# A helical binder against the tail terminator protein

How do you hold on to a surface where greasy side chains sit right beside positive charges? That is the problem posed by our target, the tail terminator protein. Its site combines strands and loops, with arginines and a lysine among tyrosine, valine and proline. A binder has to cover the nonpolar parts while compensating any polar group that it pulls out of water.

Here is the target sequence: MSGGLQVAAMPDVEQAAVKYLKPLLPAGTVVGTEWPDRWDTKLAVGIVSVTLGGGGSRQKPVTVDRTLDIDILGATKKQARDLAASVSAHLIAAQGTAQHGVRIYGVDETSLIWLPYTPSAETDTIPRYVLVMSMVVRPA

And here is our starting design, a minibinder of 91 residues: SKKERIVELTVEALETLDEAIDLSKSEKRKERLARGVIDLDNAVNDHNVEGAKRMVEWAKAMVEAAKGLPKIEALMKKALILIQKFYKLAQ

Backbone model:
């Protein structure tokens, strides 16, 4: 086996991002790896849902590319946008650090899209931004 | 094999750079080192001989920038040696 490539299970990049973001975002913000139960009652405090977005990342000799698709919900468009901007800025600030078992070498905002969510034709449209972040990481 | 040797050199170089990142107090140095990790791993992955040459020059610059920081300077000198070996094999 190659002595240079560790095959140990990489710590969950989604959870690493969640644990990193939680203390940096406004108190009460719901941060997780999926939409929370009863998400509709939590819009006022803000919701950040972090999910691995790509399946096709290649393993380079030491580093790996990962994509995070991040749903950001709020009670208003402004709240959701402000929260999305904060999430992006904090993730970019993690470059050159190790967070919760993940070494982070590069972070780029790939897109930030206003994509309001309409649960059904008979319900109000829910403010949502979709943020896509590209990361270059190493399993620790 | 030649490929296995290149991977071994790359892993050791990148682990050396990680240690330099950990010892660095400067945010700008950490970012510069992290960019070096990305660029070296890409040069190896892409079999990019010109990228390897640029990484040798980058490592030389990092040794010079670490003057006065003996632990980091030593790590950068080690990284330079490893990257020079990679460049030689890549040719």
């Amino acid at each position: 086996m190659s002595g240079g490539l560790q095959v140990a299970a990489m710590p969950d990049v989604e959870q690493a991002a969640v644990k990193y973001l939680k203390p940096l975002l406004p108190a009460g913000t719901v941060v997780g790896t999926e939409w929370p139960d009863r998400w509709d009652t939590k819009l006022a405090v803000g919701i950040v849902s972090v999910t691995l977005g790509g399946g096709g990342s290649r393993q380079k000799p030491v580093t790996v590319d990962r994509t995070l698709d991040i749903d950001i919900l709020g009670a208003t468009k402004k709240q959701a946008r402000d929260l999305a901007a904060s999430v992006s800025a904090h993730l970019i600030a993690a470059q050159g650090t190790a967070q919760h078992g993940v070494r982070i070498y590069g972070v780029d905002e790939t897109s930030l899209i206003w994509l309001p969510y309409t649960p059904s034709a008979e319900t109000d449209t829910i403010p949502r931004y979709v943020l896509v972040m590209s990361m270059v990481v190493r399993p620790a | 094999s030649k490929k296995e040797r290149i991977v071994e050199l790359t892993v050791e170089a990148l682990e050396t750079l990680d240690e330099a990142i950990d010892l660095s107090k400067s945010e700008k140095r950490k970012e510069r080192l992290a960019r070096g990790v990305i660029d070296l791993d890409n040069a190896v992955n892409d079999h990019n001989v010109e990228g390897a040459k640029r990484m040798v020059e980058w490592a030389k610059a990092m040794v010079e920038a670490a003057k006065g920081l003996p632990k980091i300077e030593a790590l950068m000198k080690k990284a330079l040696i490893l990257i020079q070996k990679f460049y030689k094999l890549a040719q």

Every structure and binding effect I describe is a computational prediction, not a measurement.

The binder meets the site with its first two helices. We make each mutant from the best design so far, which I call the baseline, and compare it with that design.

## The rim and the strand surface

We begin on the binder's second helix, with glutamate 31 to arginine. According to the prediction, this mutant binds the target better than the starting design. Glu31 has no lasting contact, while Arg31 just reaches the target's Gln95. So light a touch explains little, though the longer reach or the reversed charge may suit this rim. Arg31 enters the baseline.

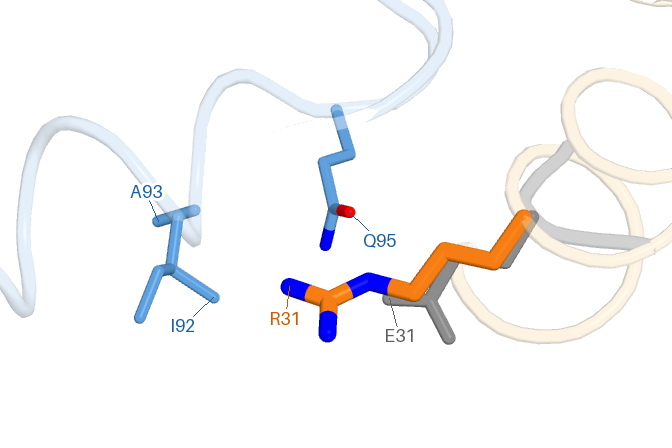
Glutamate 31 to arginine, with the old side chain in gray, the new one in orange, and target residues Ile92, Ala93 and Gln95 in blue. In every panel, a dashed line is a polar contact in that particular model; some don't hold up in repeat predictions, and the text doesn't count them.

Further along that helix, we change isoleucine 38 to tryptophan. Relative to the baseline, the mutant is predicted to bind far worse. Ile38 rests against the target's Tyr105 and Val136. Tryptophan keeps Val136 but trades Tyr105 for Gly106 and Asp108. Nearby, the binder's Asp41 loses its packing against target Pro61 and Val62, along with its hydrogen bond to the Val62 backbone. The large ring probably unseats the helix, and new contacts, such as Asp41 against target Lys60, do not compensate. We keep isoleucine.

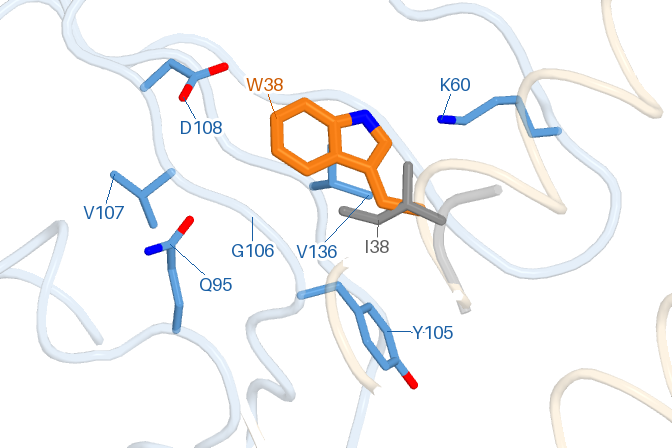
Isoleucine 38 to tryptophan, with target residues including Tyr105, Gly106, Asp108 and Val136.

On the first helix, we pair aspartate 18 to serine with aspartate 22 to glutamate. It seems from the model that this mutant binds much less strongly than the baseline. Asp18 normally forms salt bridges with the target's Arg103 and Arg138, lies against Arg103 and Tyr105, and hydrogen-bonds to that tyrosine. Asp22 also pairs with target Arg103. The mutant cannot be placed reliably on the target, so we have no new contacts to read. Losing the Asp18 carboxylate is a plausible cause, but we cannot separate the two mutations. Both aspartates stay.

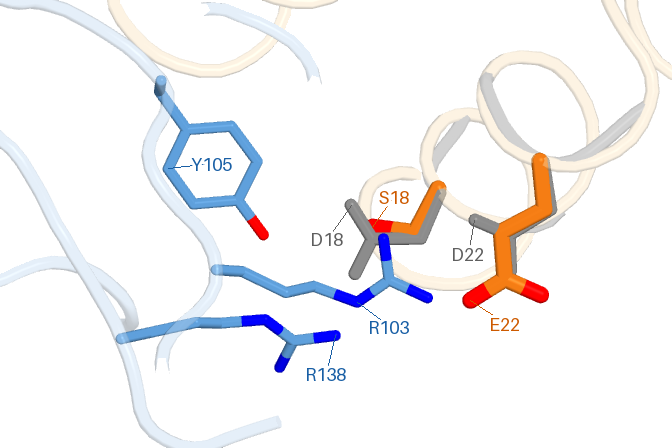
Aspartate 18 to serine and aspartate 22 to glutamate, overlaid on the baseline's pose beside target Arg103, Tyr105 and Arg138.

## Around the target's Pro61 and Val62 loop

Back on the second helix, we take aspartate 41 to arginine. Incorporating it is expected to reduce affinity sharply. Asp41 nestles against target Pro61, Val62 and Thr63, hydrogen-bonding to the backbone of the latter two and to the threonine side chain. Arginine still bonds to Thr63, leans on target Lys60 and finds a salt bridge with target Asp65. But the backbone bonds disappear, as does the bond from the binder's Asn42 to Lys60. A short carboxylate can accept hydrogen bonds from backbone amides and arginine's side chain cannot, which probably matters here. Asp41 stays.

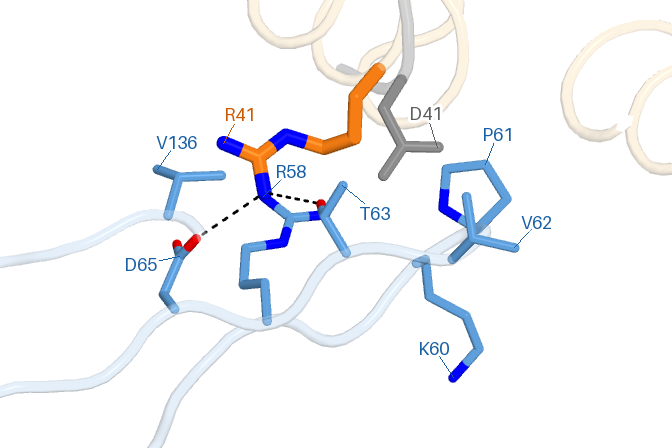
Aspartate 41 to arginine, with target residues including Lys60, Val62, Thr63 and Asp65.

One turn along comes asparagine 45 to aspartate. In this model, the mutation appears to leave the binder no better or worse at binding. Both side chains lie against target Lys60 and Pro61, and aspartate adds a salt bridge to target Arg58. That pairing may only repay the cost of taking the charges out of water. The baseline keeps Asn45.

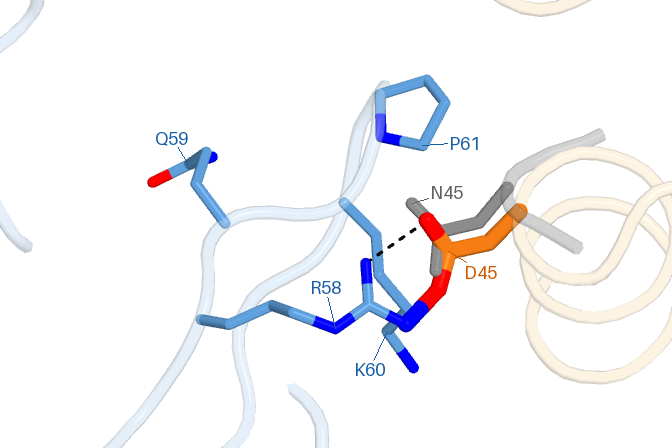
Asparagine 45 to aspartate, beside target Arg58, Gln59, Lys60 and Pro61.

Facing the same loop from the first helix, we have leucine 14 to phenylalanine. The prediction is that this mutant binds worse than the baseline. Either residue sits against target Val62, while the binder's Asp41 loses touch with target Pro61 in the mutant. The flat, bulky ring may fit less comfortably, though the contacts do not establish a cause. We set it aside.

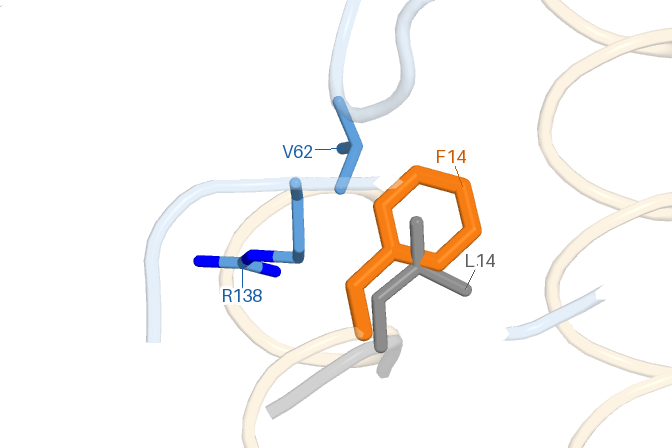
Leucine 14 to phenylalanine, with target Val62 and Arg138.

Now we combine valine 7 to alanine with arginine 31 to alanine. Relative to the baseline, predicted binding is far worse. Val7, on the first helix, has no stable target contact, and Ala7 only grazes target Leu5. Ala31 gives up arginine's light touch on target Gln95. These small changes do not explain so large a drop. Trimming valine might disturb the binder's own packing, or the long, charged residue at 31 might matter. Neither mutation is kept.

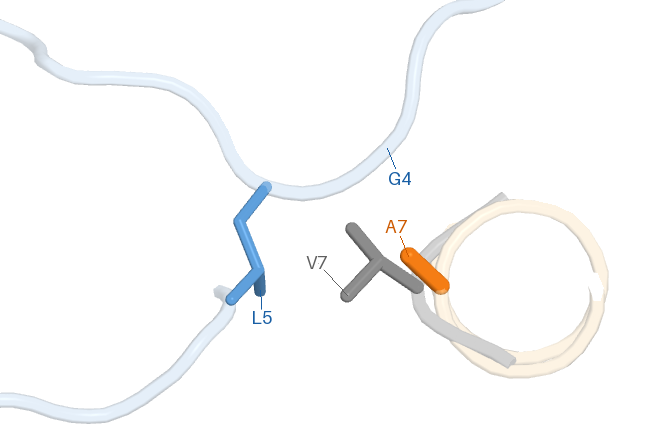
Valine 7 to alanine, with target Gly4 and Leu5.

Next is leucine 14 to isoleucine. It seems that this mutant binds more strongly than the baseline, as modelled. The partner is still target Val62. The binder's Asp41 again loses its contact with target Pro61, so that loss alone is unlikely to explain the phenylalanine result. Isoleucine is the same size as leucine but branches nearer the backbone, and my inference is that this shape fits the valine better. Ile14 joins Arg31 in the baseline.

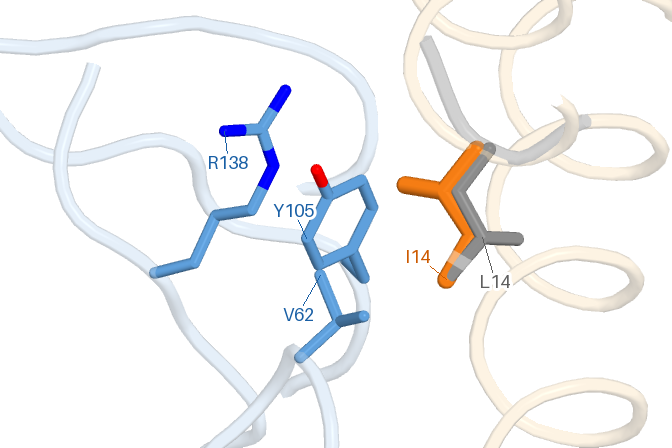
Leucine 14 to isoleucine, with target Val62, Tyr105 and Arg138.

## The flanks near target Gln95, Arg58 and Arg138

On the second helix, we make alanine 34 to leucine together with aspartate 46 to proline. Incorporating the pair is predicted to reduce affinity. Ala34 touches target Tyr105, and leucine extends that contact to Gln95 and Gly96. Position 46 holds no steady contact before or after. Elsewhere, the binder's Val7 gains target Pro61, but its Asn42 loses the bond to target Lys60 and its Asn45 comes away from Lys60 and Pro61. Proline lacks the amide hydrogen a helix uses, so it may distort this stretch, although leucine could also shift the fit. The baseline stands.

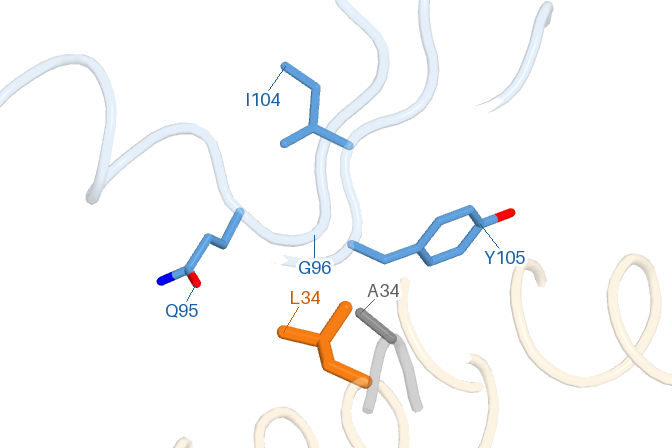
Alanine 34 to leucine, with target Gln95, Gly96, Ile104 and Tyr105.

What about aspartate 46 to glutamate? In this model, binding appears essentially unchanged. Where aspartate has no settled partner, the longer glutamate brushes target Arg58. The charge is the same, and the added contact is presumably too faint to matter. We keep Asp46.

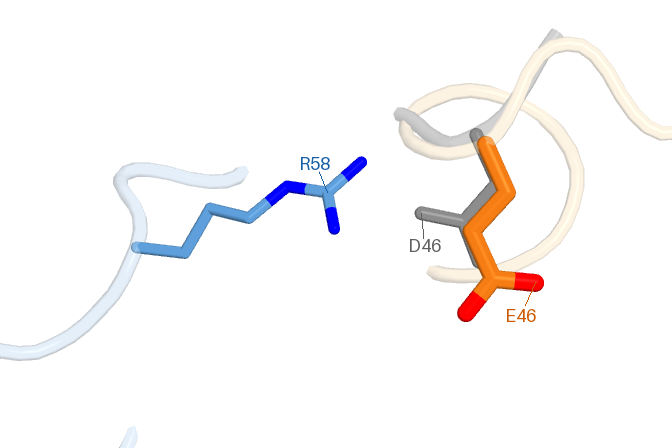
Aspartate 46 to glutamate, beside target Arg58.

Now take arginine 5 to glutamate with arginine 31 to lysine. According to the prediction, this mutant binds about as well as the baseline. Position 5, on the first helix, makes no consistent target contact with either charge. Arg31 skims target Ile92, Ala93 and Gln95, while lysine skims only Gln95. Another long, positive side chain may be enough there, unless the two mutations offset each other. Neither goes forward.

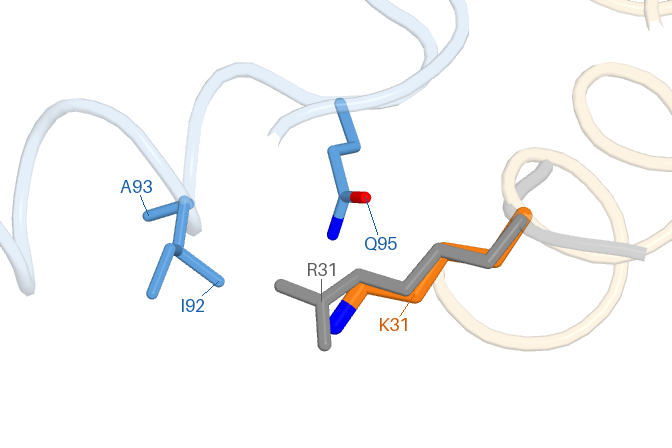
Arginine 31 to lysine, with target Ile92, Ala93 and Gln95.

Then we pair glutamate 15 to aspartate with glutamate 27 to methionine. Relative to the baseline, this mutant is expected to bind better. On the first helix, Glu15 hardly meets target Arg138, whereas Asp15 forms a salt bridge with it. On the second, Glu27 has no regular partner, whereas Met27 settles against target Thr97. The binder's Lys30 now also meets target Gly96, and its Arg31 hydrogen-bonds to the backbone of target Ala93 and Gln95. The shorter acid may place its charge better, and methionine may help seat the helix with its flexible, nonpolar chain. We cannot divide the credit, and both enter the baseline.

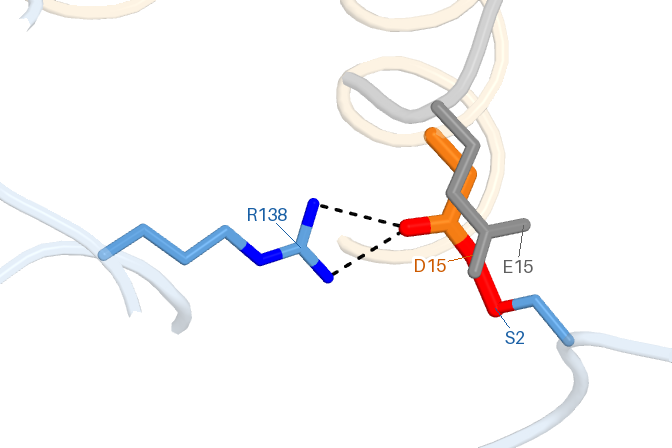
Glutamate 15 to aspartate, with target Ser2 and Arg138.

On this new background, we try arginine 31 to lysine alone. The mutant seems, by computation, to bind about as strongly as the baseline. Lysine still rests on target Gln95 but lacks arginine's backbone hydrogen bonds. A salt bridge that this baseline makes between binder Asp46 and target Arg58 also goes. Apparently those bonds add little net benefit, and length or positive charge may count for more at 31. Arginine stays.

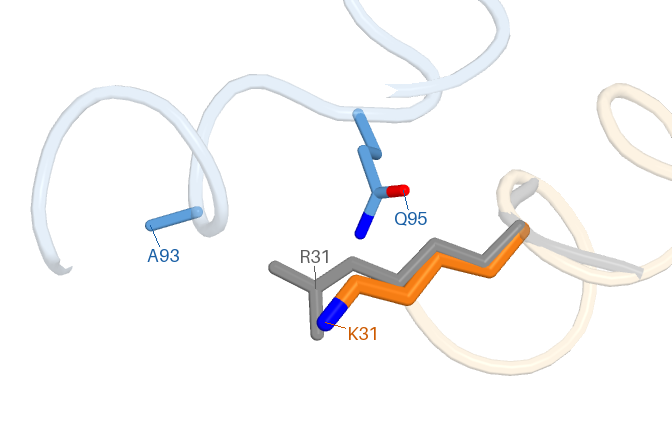
Arginine 31 to lysine, with target Ala93 and Gln95.

## Along the target loop from Arg58 to Val62

We return to the loop with asparagine 45 to threonine. Incorporating it is not expected to alter affinity appreciably. Threonine keeps target Lys60 and exchanges Pro61 for Arg58. The binder's Thr10 picks up target Pro61, while its Asn42 loses the hydrogen bond to Lys60. This looks like an even trade, and we retain asparagine.

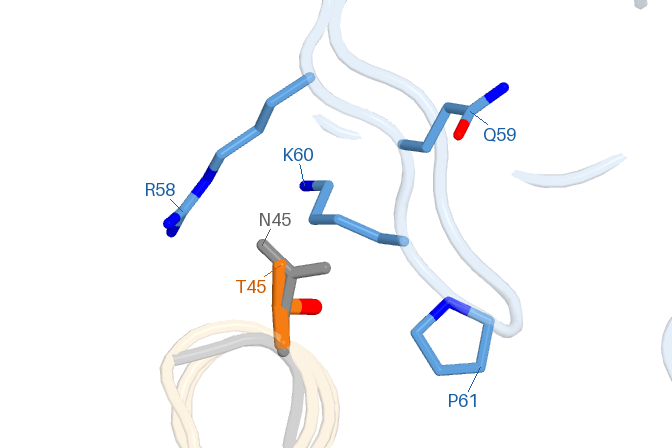
Asparagine 45 to threonine, beside target Arg58, Gln59, Lys60 and Pro61.

On the first helix, we change isoleucine 14 to glutamine. In this model, the mutation appears to leave the binder worse at binding. Glutamine still meets target Val62, but the binder's Asn45 slips off target Pro61. A valine side chain offers an amide no hydrogen bond, so the polar residue is probably a poorer match. Ile14 remains.

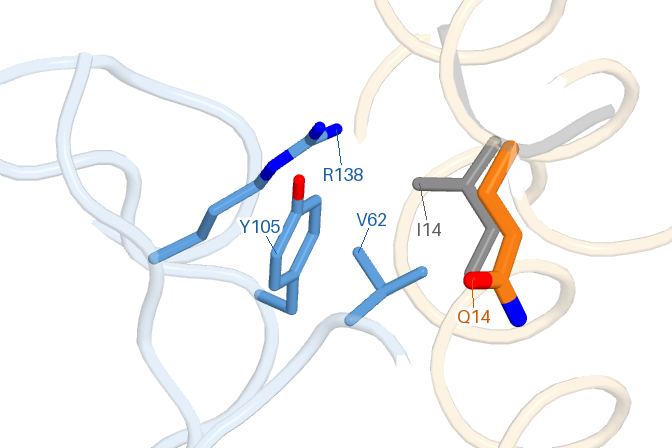
Isoleucine 14 to glutamine, with target Val62, Tyr105 and Arg138.

Now consider asparagine 45 to glutamate. According to the prediction, it binds much as the baseline does. Glutamate lies along target Gln59 and Lys60, leaving Pro61. Once more the binder's Thr10 takes up that proline and its Asn42 loses the bond to Lys60. As with aspartate, extra negative charge near this basic loop seems to bring no net gain. Asn45 stays.

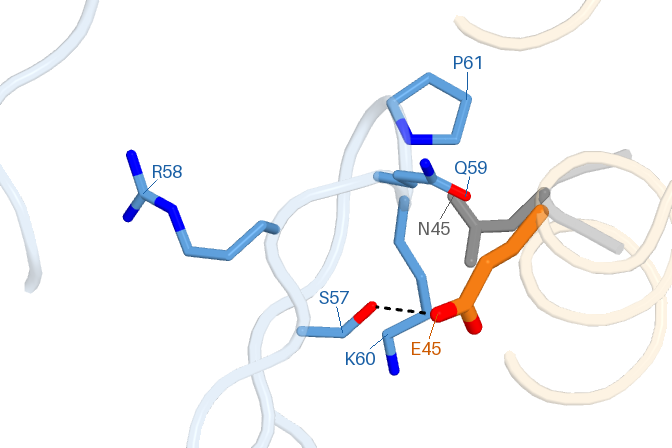
Asparagine 45 to glutamate, with target residues Ser57 through Pro61.

## The interface as a whole

Our best design carries leucine 14 to isoleucine, glutamate 15 to aspartate, glutamate 27 to methionine and glutamate 31 to arginine. It is predicted to bind far better than the start, and its interface is modelled with confidence.

Here is its sequence: SKKERIVELTVEAIDTLDEAIDLSKSMKRKRRLARGVIDLDNAVNDHNVEGAKRMVEWAKAMVEAAKGLPKIEALMKKALILIQKFYKLAQ

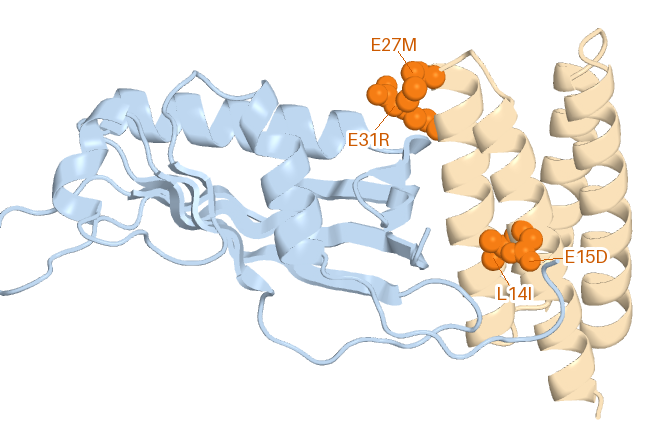
The final complex, with the target in pale blue, the binder in pale orange, and side chains that differ from the start as orange spheres.

So what does this target want? The predictions favor acids on the first helix facing the target's Arg103 and Arg138, with binder Asp18 and Asp22 kept together. Around target Tyr105, they favor modest nonpolar side chains, here the binder's Ala34, Val37 and Ile38, although position 37 is untested. At the loop, they favor binder Asp41 to engage the backbone, and isoleucine at 14, ahead of leucine, phenylalanine or glutamine, against target Val62.

Toward the edges, they favor binder Asp15 and Met27 as a pair, and arginine or lysine at 31. Position 45 accepts several polar residues, and 46 accepts either acid. The things to avoid are tryptophan at 38, arginine at 41 and, with the blame unresolved, alanines at both 7 and 31 or Leu34 combined with Pro46. An extra salt bridge is no guarantee: the predictions favor a binder that preserves its close fit to the target's loop backbone and tyrosine.